# Side-chain swaps in a minibinder against 6-carboxy-5,6,7,8-tetrahydropterin synthase

A loop histidine, followed by a glycine and a leucine, marks this site on 6-carboxy-5,6,7,8-tetrahydropterin synthase from Desulfosporosinus, the target of a 63-residue minibinder. All structures and binding changes below were computed by a predictive model, not measured.

Target: MFQVCVRAHFDAAHFIRDYDGDCSNLHGHRWDVEVCIAGKQLDHLGMLIDFKEVKQSIRKTLKSLDHGLLNNLTSFGPEGVNPTAENLAQFLFLEFKRDLVLEDKRLAWVKVFESPDTWAIFKED

Starting binder: GLDDDDVVIIDLGDGDKYEISRKFFEELKDELIKQGKAKNDEEASKYIAKMVKDGNLTLRKVN

A model of the two together, with the target as the first chain:
């Protein structure tokens, strides 16, 4: 089983609703994102998937979040869920899964860094 | 609607300047007013400048 990963980032603000503490304060920072694709079969050049296509798809999705307030997205608004690293990882997983052409490969996981030392991972069961 | 892709320059007065898209700037001001952290646009703008100064909002630095 091979796994190939792509790292990208965006800058966005957020706040956590109904939290008793400083995390409810509006703040914004860089979000690092890692995306991992898994598969068993390499092509005749020894590649699992074209990194250029993966990077382009991922960057397109992240651009829609970049320089924005995450809480203004419907998924993260008052009727949605809080924009935590966990919920963002799940959101991005579903967006990337819809947008990537994977054939016999699968989206293994999405990792979202809230800081250099802290991250959340979402993967399907 | 109107094109809000223009940039706003936040000048902290320490020689550093930061850029923010007008759309993002308005989103932040509106949320600060909604939360009661600012009474009006002027107070919201000062709050945002403080967020940048204190490291609570990361923006692109410009010269």
């Amino acid at each position: 089983m091979f796994q190939v990963c792509v790292r990208a980032h965006f800058d966005a603000a957020h706040f956590i609703r109904d939290y008793d503490g400083d995390c409810s304060n509006l703040h914004g920072h860089r979000w690092d994102v890692e995306v991992c694709i898994a598969g068993k079969q390499l092509d005749h050049l020894g590649m699992l998937i074209d990194f250029k296509e993966v990077k382009q798809s991922i960057r397109k999705t992240l651009k829609s979040l970049d320089h924005g307030l995450l809480n203004n997205l419907t998924s993260f608004g008052p009727e949605g869920v809080n924009p935590t690293a966990e919920n963002l990882a799940q959101f991005l997983f579903l967006e990337f899964k819809r947008d990537l052409v994977l054939e016999d490969k699968r989206l293994a996981w999405v990792k979202v860094f809230e800081s250099p030392d802290t991250w959340a991972i979402f993967k399907e069961d | 609607g109107l094109d809000d892709d223009d940039v706003v320059i936040i000048d902290l007065g320490d020689g550093d300047k930061y850029e923010i898209s007008r759309k993002f700037f308005e989103e932040l001001k509106d949320e600060l007013i909604k939360q009661g952290k600012a009474k009006n646009d002027e107070e919201a703008s000062k709050y945002i400048a403080k967020m940048v100064k204190d490291g609570n909002l990361t923006l692109r630095k410009v010269n």

At the start, F24 in the binder's first helix lay against target A13, H67 and G68, and binder E27 hydrogen-bonded to target L69 and N72. Binder L28, L32 and M51 gathered around target L26, while the binder's closing loop paired with the backbone of target G28.

Each round was built on and compared with the parent, the best design so far. Swaps were carried forward only where stated.

## Round 1: L28->V + Q35->Y + M51->I

Predicted affinity decreased sharply with these swaps, and the binder could not be placed reliably. Binder L28 and M51 had reached target L26 from separate helices, while Q35 grazed target F15. Beta-branched valine and isoleucine may have fallen short, or tyrosine may have crowded the edge.

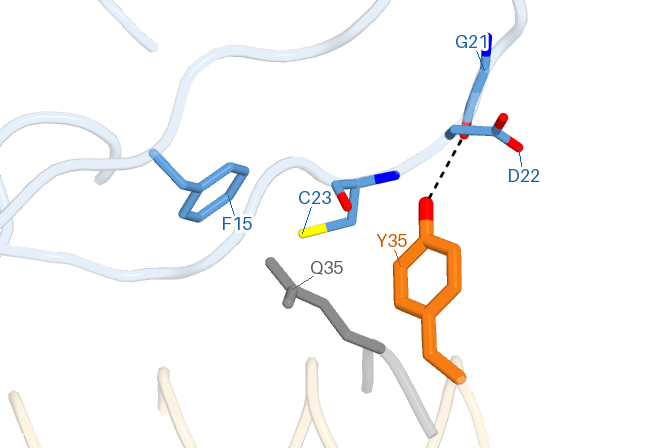
Binder Q35->Y near target F15 and C23, with the old side chain gray, the new one orange and target residues blue. Only one of the repeated predictions is pictured each time, with dashes for its possible hydrogen bonds; the description keeps to bonds found in a majority of the models.

## Round 2: L28->F + E31->D + L32->F

This variant was predicted to bind far worse and had no dependable pose. Both leucines in the first helix had touched target L26, and E31 had rested on target F15 and L69. The rings may have been too bulky, or aspartate too short.

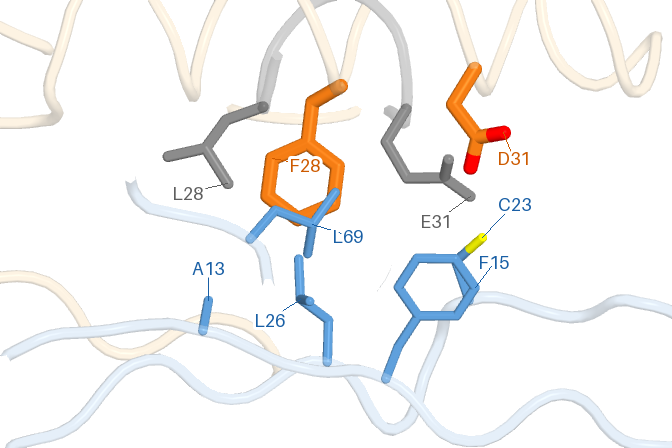
Binder L28->F + E31->D beside target F15, L26 and L69.

## Round 3: F24->N

Asparagine alone caused a large drop in predicted affinity. The phenylalanine ring had covered target A13, H67 and G68, and without it no convincing complex formed. A small polar amide probably could not cover that patch.

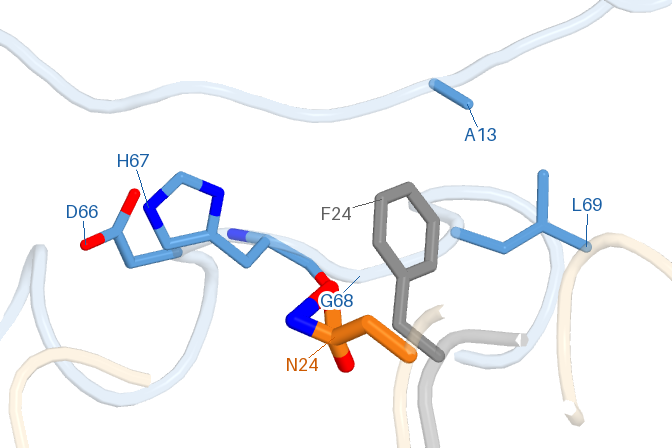
Binder F24->N facing target A13, H67 and G68.

## Round 4: F24->M + L32->D

The pair was predicted to bind more weakly. Methionine kept target A13 and H67 and added A12, but lost G68. Aspartate only brushed target L26, plausibly because a charge suits a greasy neighbor poorly. Among other shifts, binder K37 lost its hydrogen bond to target N25.

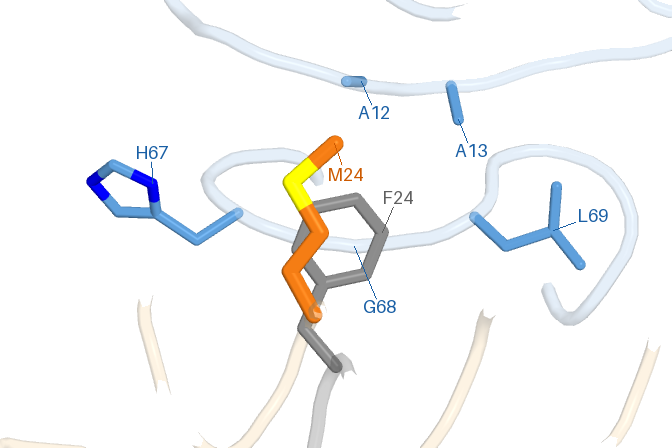
Binder F24->M with target A12, A13 and H67.

## Round 5: F24->T + K37->E + L57->Y

Predicted binding was far worse, and the pose was uncertain. The swaps removed the ring at 24, reversed the charge of the loop residue bonded to target N25, and added bulk against target G28. Given round 3, losing the ring may have been enough.

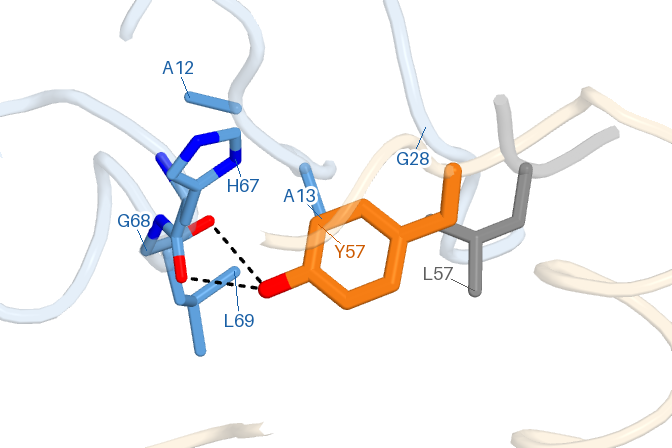
Binder L57->Y near target A12, A13 and G28.

## Round 6: D3->Y + F24->Y

This design was predicted to bind better and became the parent. Binder Y24 kept the old ring's contacts, added target A12 and hydrogen-bonded to the backbone of target A13. Loop position 3 made no lasting contact before or after. The hydroxyl at 24 offered a plausible explanation, although neither swap was tested alone.

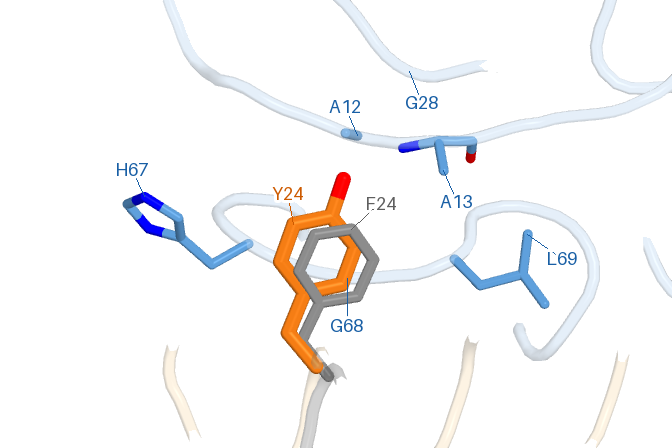
Binder F24->Y among target A12, A13, H67 and G68.

## Round 7: E31->Y + L32->I

Together these lowered predicted affinity greatly. Binder Y31 touched target L26 as well as F15 and L69, and I32 stayed on target L26, but K37 lost its bond to target N25. Such modest contact changes did not readily explain so large a loss.

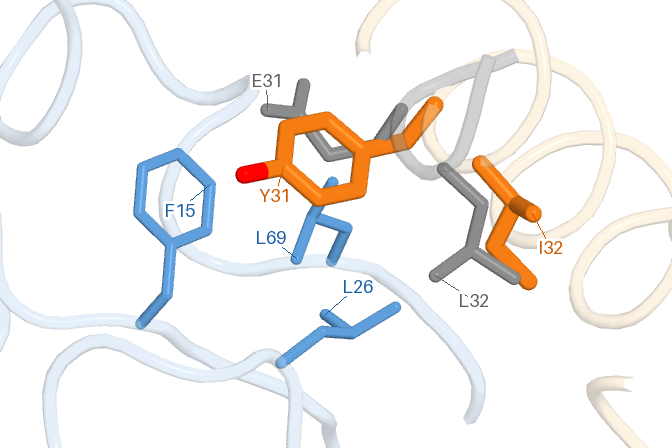
Binder E31->Y + L32->I with target F15, L26 and L69.

## Round 8: M51->N + L57->Y

The variant was predicted to bind much more weakly. In the second helix, asparagine gave up methionine's contact with target L26. Binder Y57 added target H27, but neighboring T58 lost its backbone bond to target G28. Reduced nonpolar packing and disturbed backbone pairing could both have contributed.

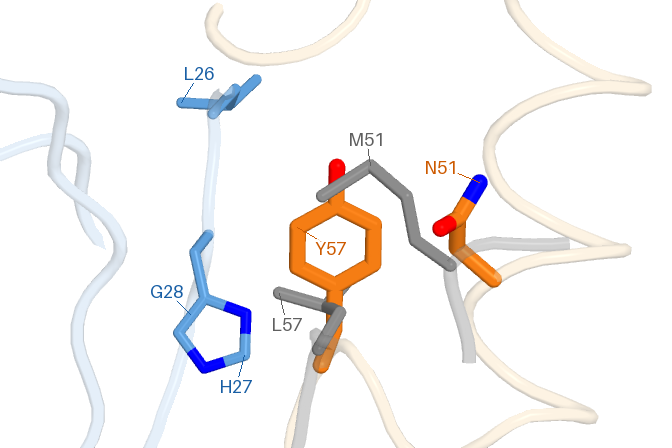
Binder M51->N + L57->Y along target L26, H27 and G28.

## Round 9: Y24->F + E27->R + Q35->F

Predicted affinity fell steeply, and no trustworthy pose emerged. In the parent, Y24 had bonded to target A13, E27 had bonded to target L69 and N72, and Q35 had skimmed target F15. Removing the hydroxyl and replacing an accepting carboxylate with arginine, a donor, may have undone those bonds.

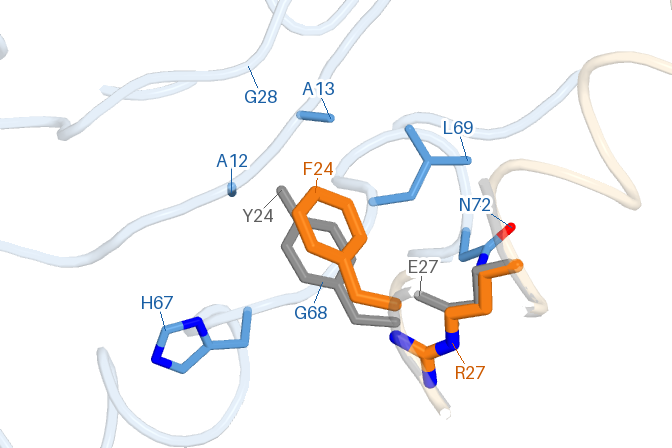
Binder Y24->F + E27->R near target A13, L69 and N72.

## Round 10: K17->L + S21->T + Y24->W

This combination was predicted to bind worse. In the binder's second strand, position 17 stayed out of contact and T21 settled against target H67. Tryptophan reached target D11 and bonded to the backbone of target G68 instead of A13. The larger ring may have fitted less well despite touching more.

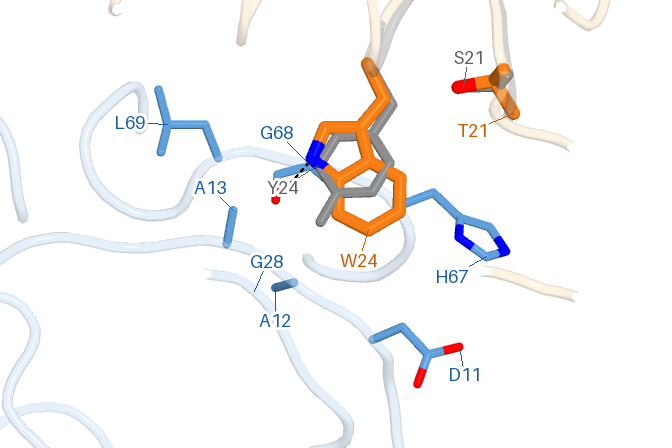
Binder S21->T + Y24->W with target D11, A13, H67 and G68.

## Round 11: L2->P + S21->T + L28->I

Predicted affinity increased, and all three swaps entered the parent. With its extra methyl group, T21 pressed on target H67, which serine had only grazed. Position 28 moved from target L26 to A13, while loop position 2 stayed off the interface. Binder K23 gained a bond to the backbone of target H67, and K37 lost its bond to target N25. No single swap could be credited.

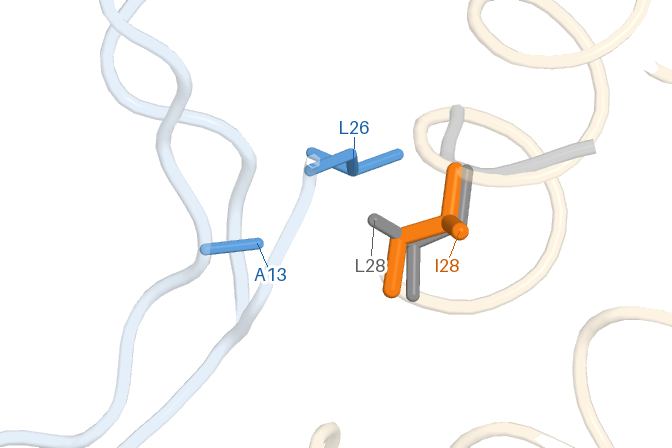
Binder L28->I with target A13 and L26.

## Round 12: E31->W + N56->H + T58->E

These swaps were predicted to weaken binding greatly. Both loop positions kept their backbone bonds to target G28. Binder W31 added target C23 to F15, L26 and L69, but binder I28 and L32 lost their contacts, suggesting that the large ring displaced its helix neighbors.

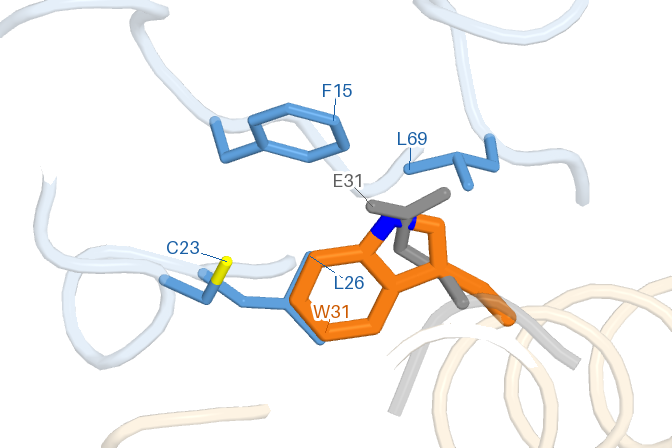
Binder E31->W among target F15, C23, L26 and L69.

## Round 13: D16->N

Predicted affinity was essentially unchanged by asparagine, so the parent stayed. This loop position had no persistent target contact in either form, so its charge probably mattered little.

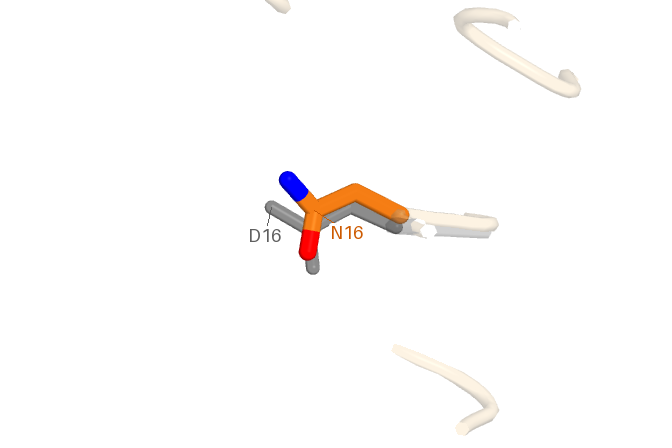
Binder D16->N, with no target residue close enough to draw.

## Round 14: E27->F + N56->S

Weaker binding was predicted for this pair. Binder S56 preserved the backbone bond to target G28, but F27 leaned on target G68 in place of glutamate's bonds to target N72 and the L69 backbone. Binder K23 also switched from target H67 to D66. Nonpolar contact apparently did not replace the polar ones.

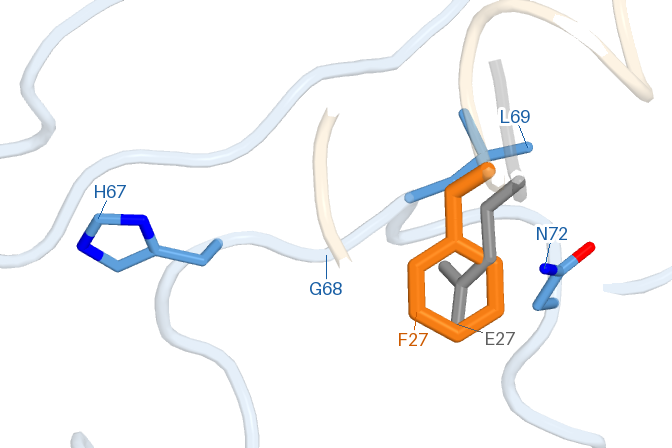
Binder E27->F beside target G68, L69 and N72.

## Round 15: K23->R + Y24->F + Q35->R

The design was predicted to bind far worse. Binder R23 let go of target H67, F24 kept its packing but lost the bond to target A13, and I28 slipped off that same alanine. Closer contact between binder R35 and target F15 evidently did not compensate.

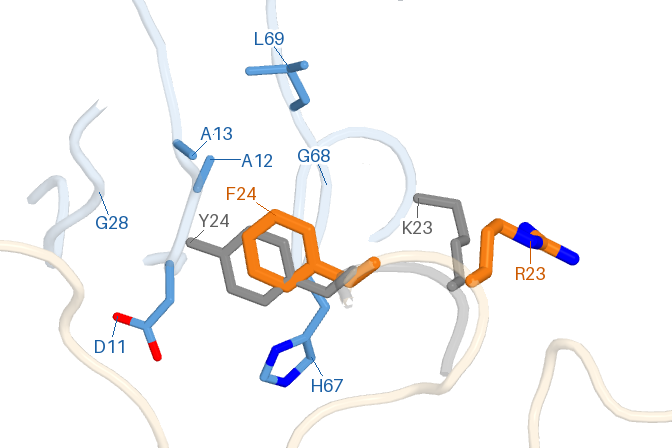
Binder K23->R + Y24->F near target A13, H67 and G68.

## Round 16: E31->Y + K37->Q + L57->Y

Predicted affinity dropped heavily, leaving the binder's placement unresolved. Binder E31 had lain against target F15, L26 and L69, K37 had brushed target N25 and L26, and L57 had met target G28. Both tyrosines had appeared in earlier losses, hinting at excess bulk, though neither was isolated.

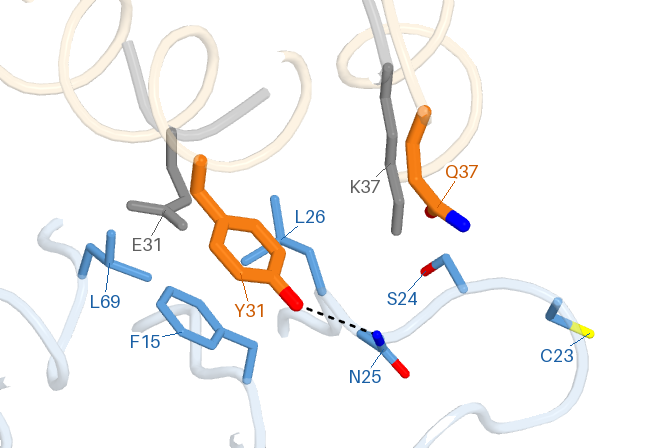
Binder E31->Y + K37->Q with target F15, N25, L26 and L69.

## Round 17: Y24->T

With threonine alone, the binder was predicted to bind far more weakly and found no reliable pose. Threonine has a hydroxyl too, but it was probably too short to span target A12, A13, H67 and G68 as tyrosine had.

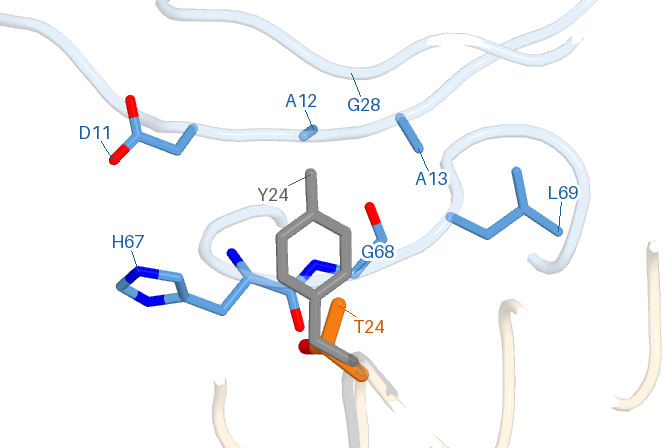
Binder Y24->T, laid onto the parent's pose, near target A12, A13, H67 and G68.

## Round 18: V7->P

The proline variant was predicted to bind more tightly and became the parent. Position 7, in the first strand, had no stable target contact either way, so contacts did not explain the gain. Proline restricts the backbone and may have acted through the binder's own shape.

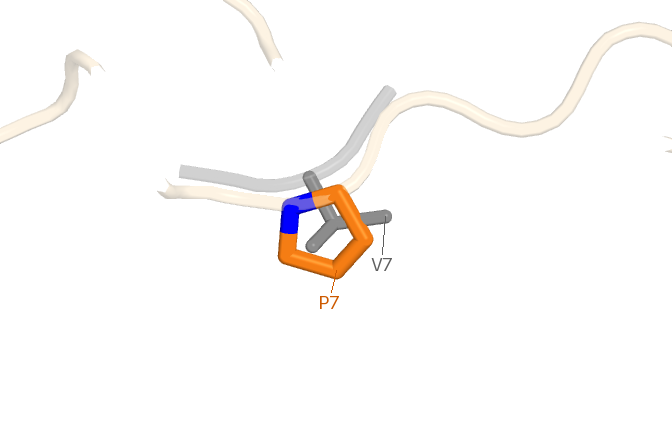
Binder V7->P, with no target residue near enough to show.

## Round 19: E27->Y + K37->E + N56->T

Predicted affinity decreased with this set. Binder Y27 rested on target G68, giving up the bonds to target L69 and N72. Binder E37 lost the bond to target N25, which the parent had regained, while T56 held target G28 and added H27. As in round 14, lost hydrogen bonds were a plausible cause.

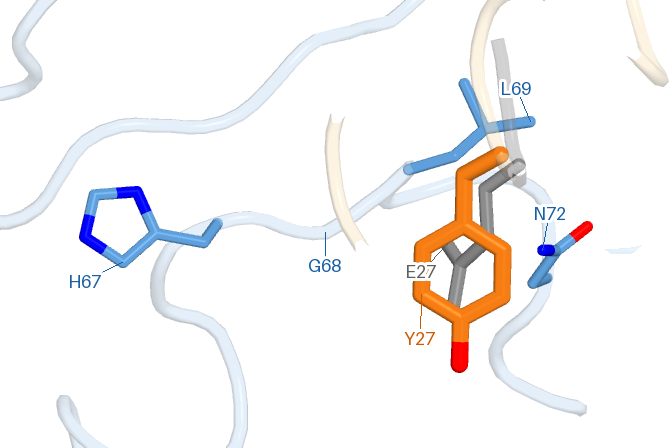
Binder E27->Y beside target G68, L69 and N72.

## The resulting design

The best design came from round 18 and carried L2->P + D3->Y + V7->P + S21->T + F24->Y + L28->I. It was predicted to bind far better than the start, with a confidently modelled interface.

Final binder: GPYDDDPVIIDLGDGDKYEITRKYFEEIKDELIKQGKAKNDEEASKYIAKMVKDGNLTLRKVN

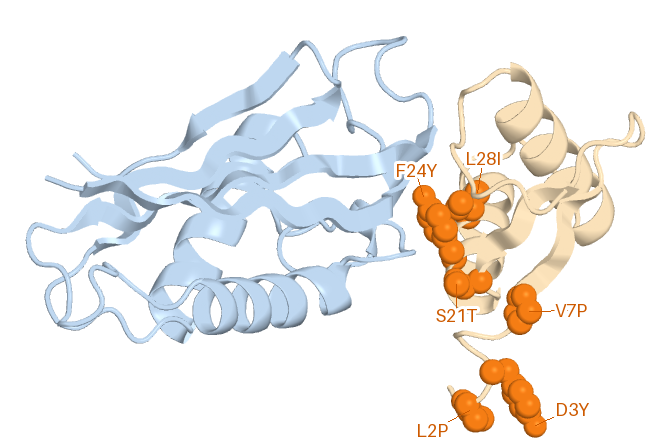
The whole final complex, with the target pale blue, the binder pale orange and side chains that differ from the start as orange spheres.

## What this target wants from a binder

The predictions favored an aromatic ring at binder position 24, preferably tyrosine, which covered target A12, A13, H67 and G68 and bonded to the A13 backbone. Small polar residues there were very costly even as single swaps.

Evidence elsewhere at the interface came from combined swaps and was less direct. Favored designs had T21 and K23 at target H67, glutamate at 27 for target L69 and N72, and lysine at 37 near target N25. Medium-sized nonpolar side chains supplied packing: I28 on target A13, L32 and M51 on target L26, and L57 on target G28. Binder E31 lay across target F15, L26 and L69, and positions 56 and 58 held target G28 through their backbones.

The predictions disfavored variants with aromatic rings at binder positions 27, 31 or 57, a negative charge at 37, or short polar residues in place of L32 or M51. Touching more of the target did not by itself raise predicted affinity, especially when existing hydrogen bonds or packing were lost.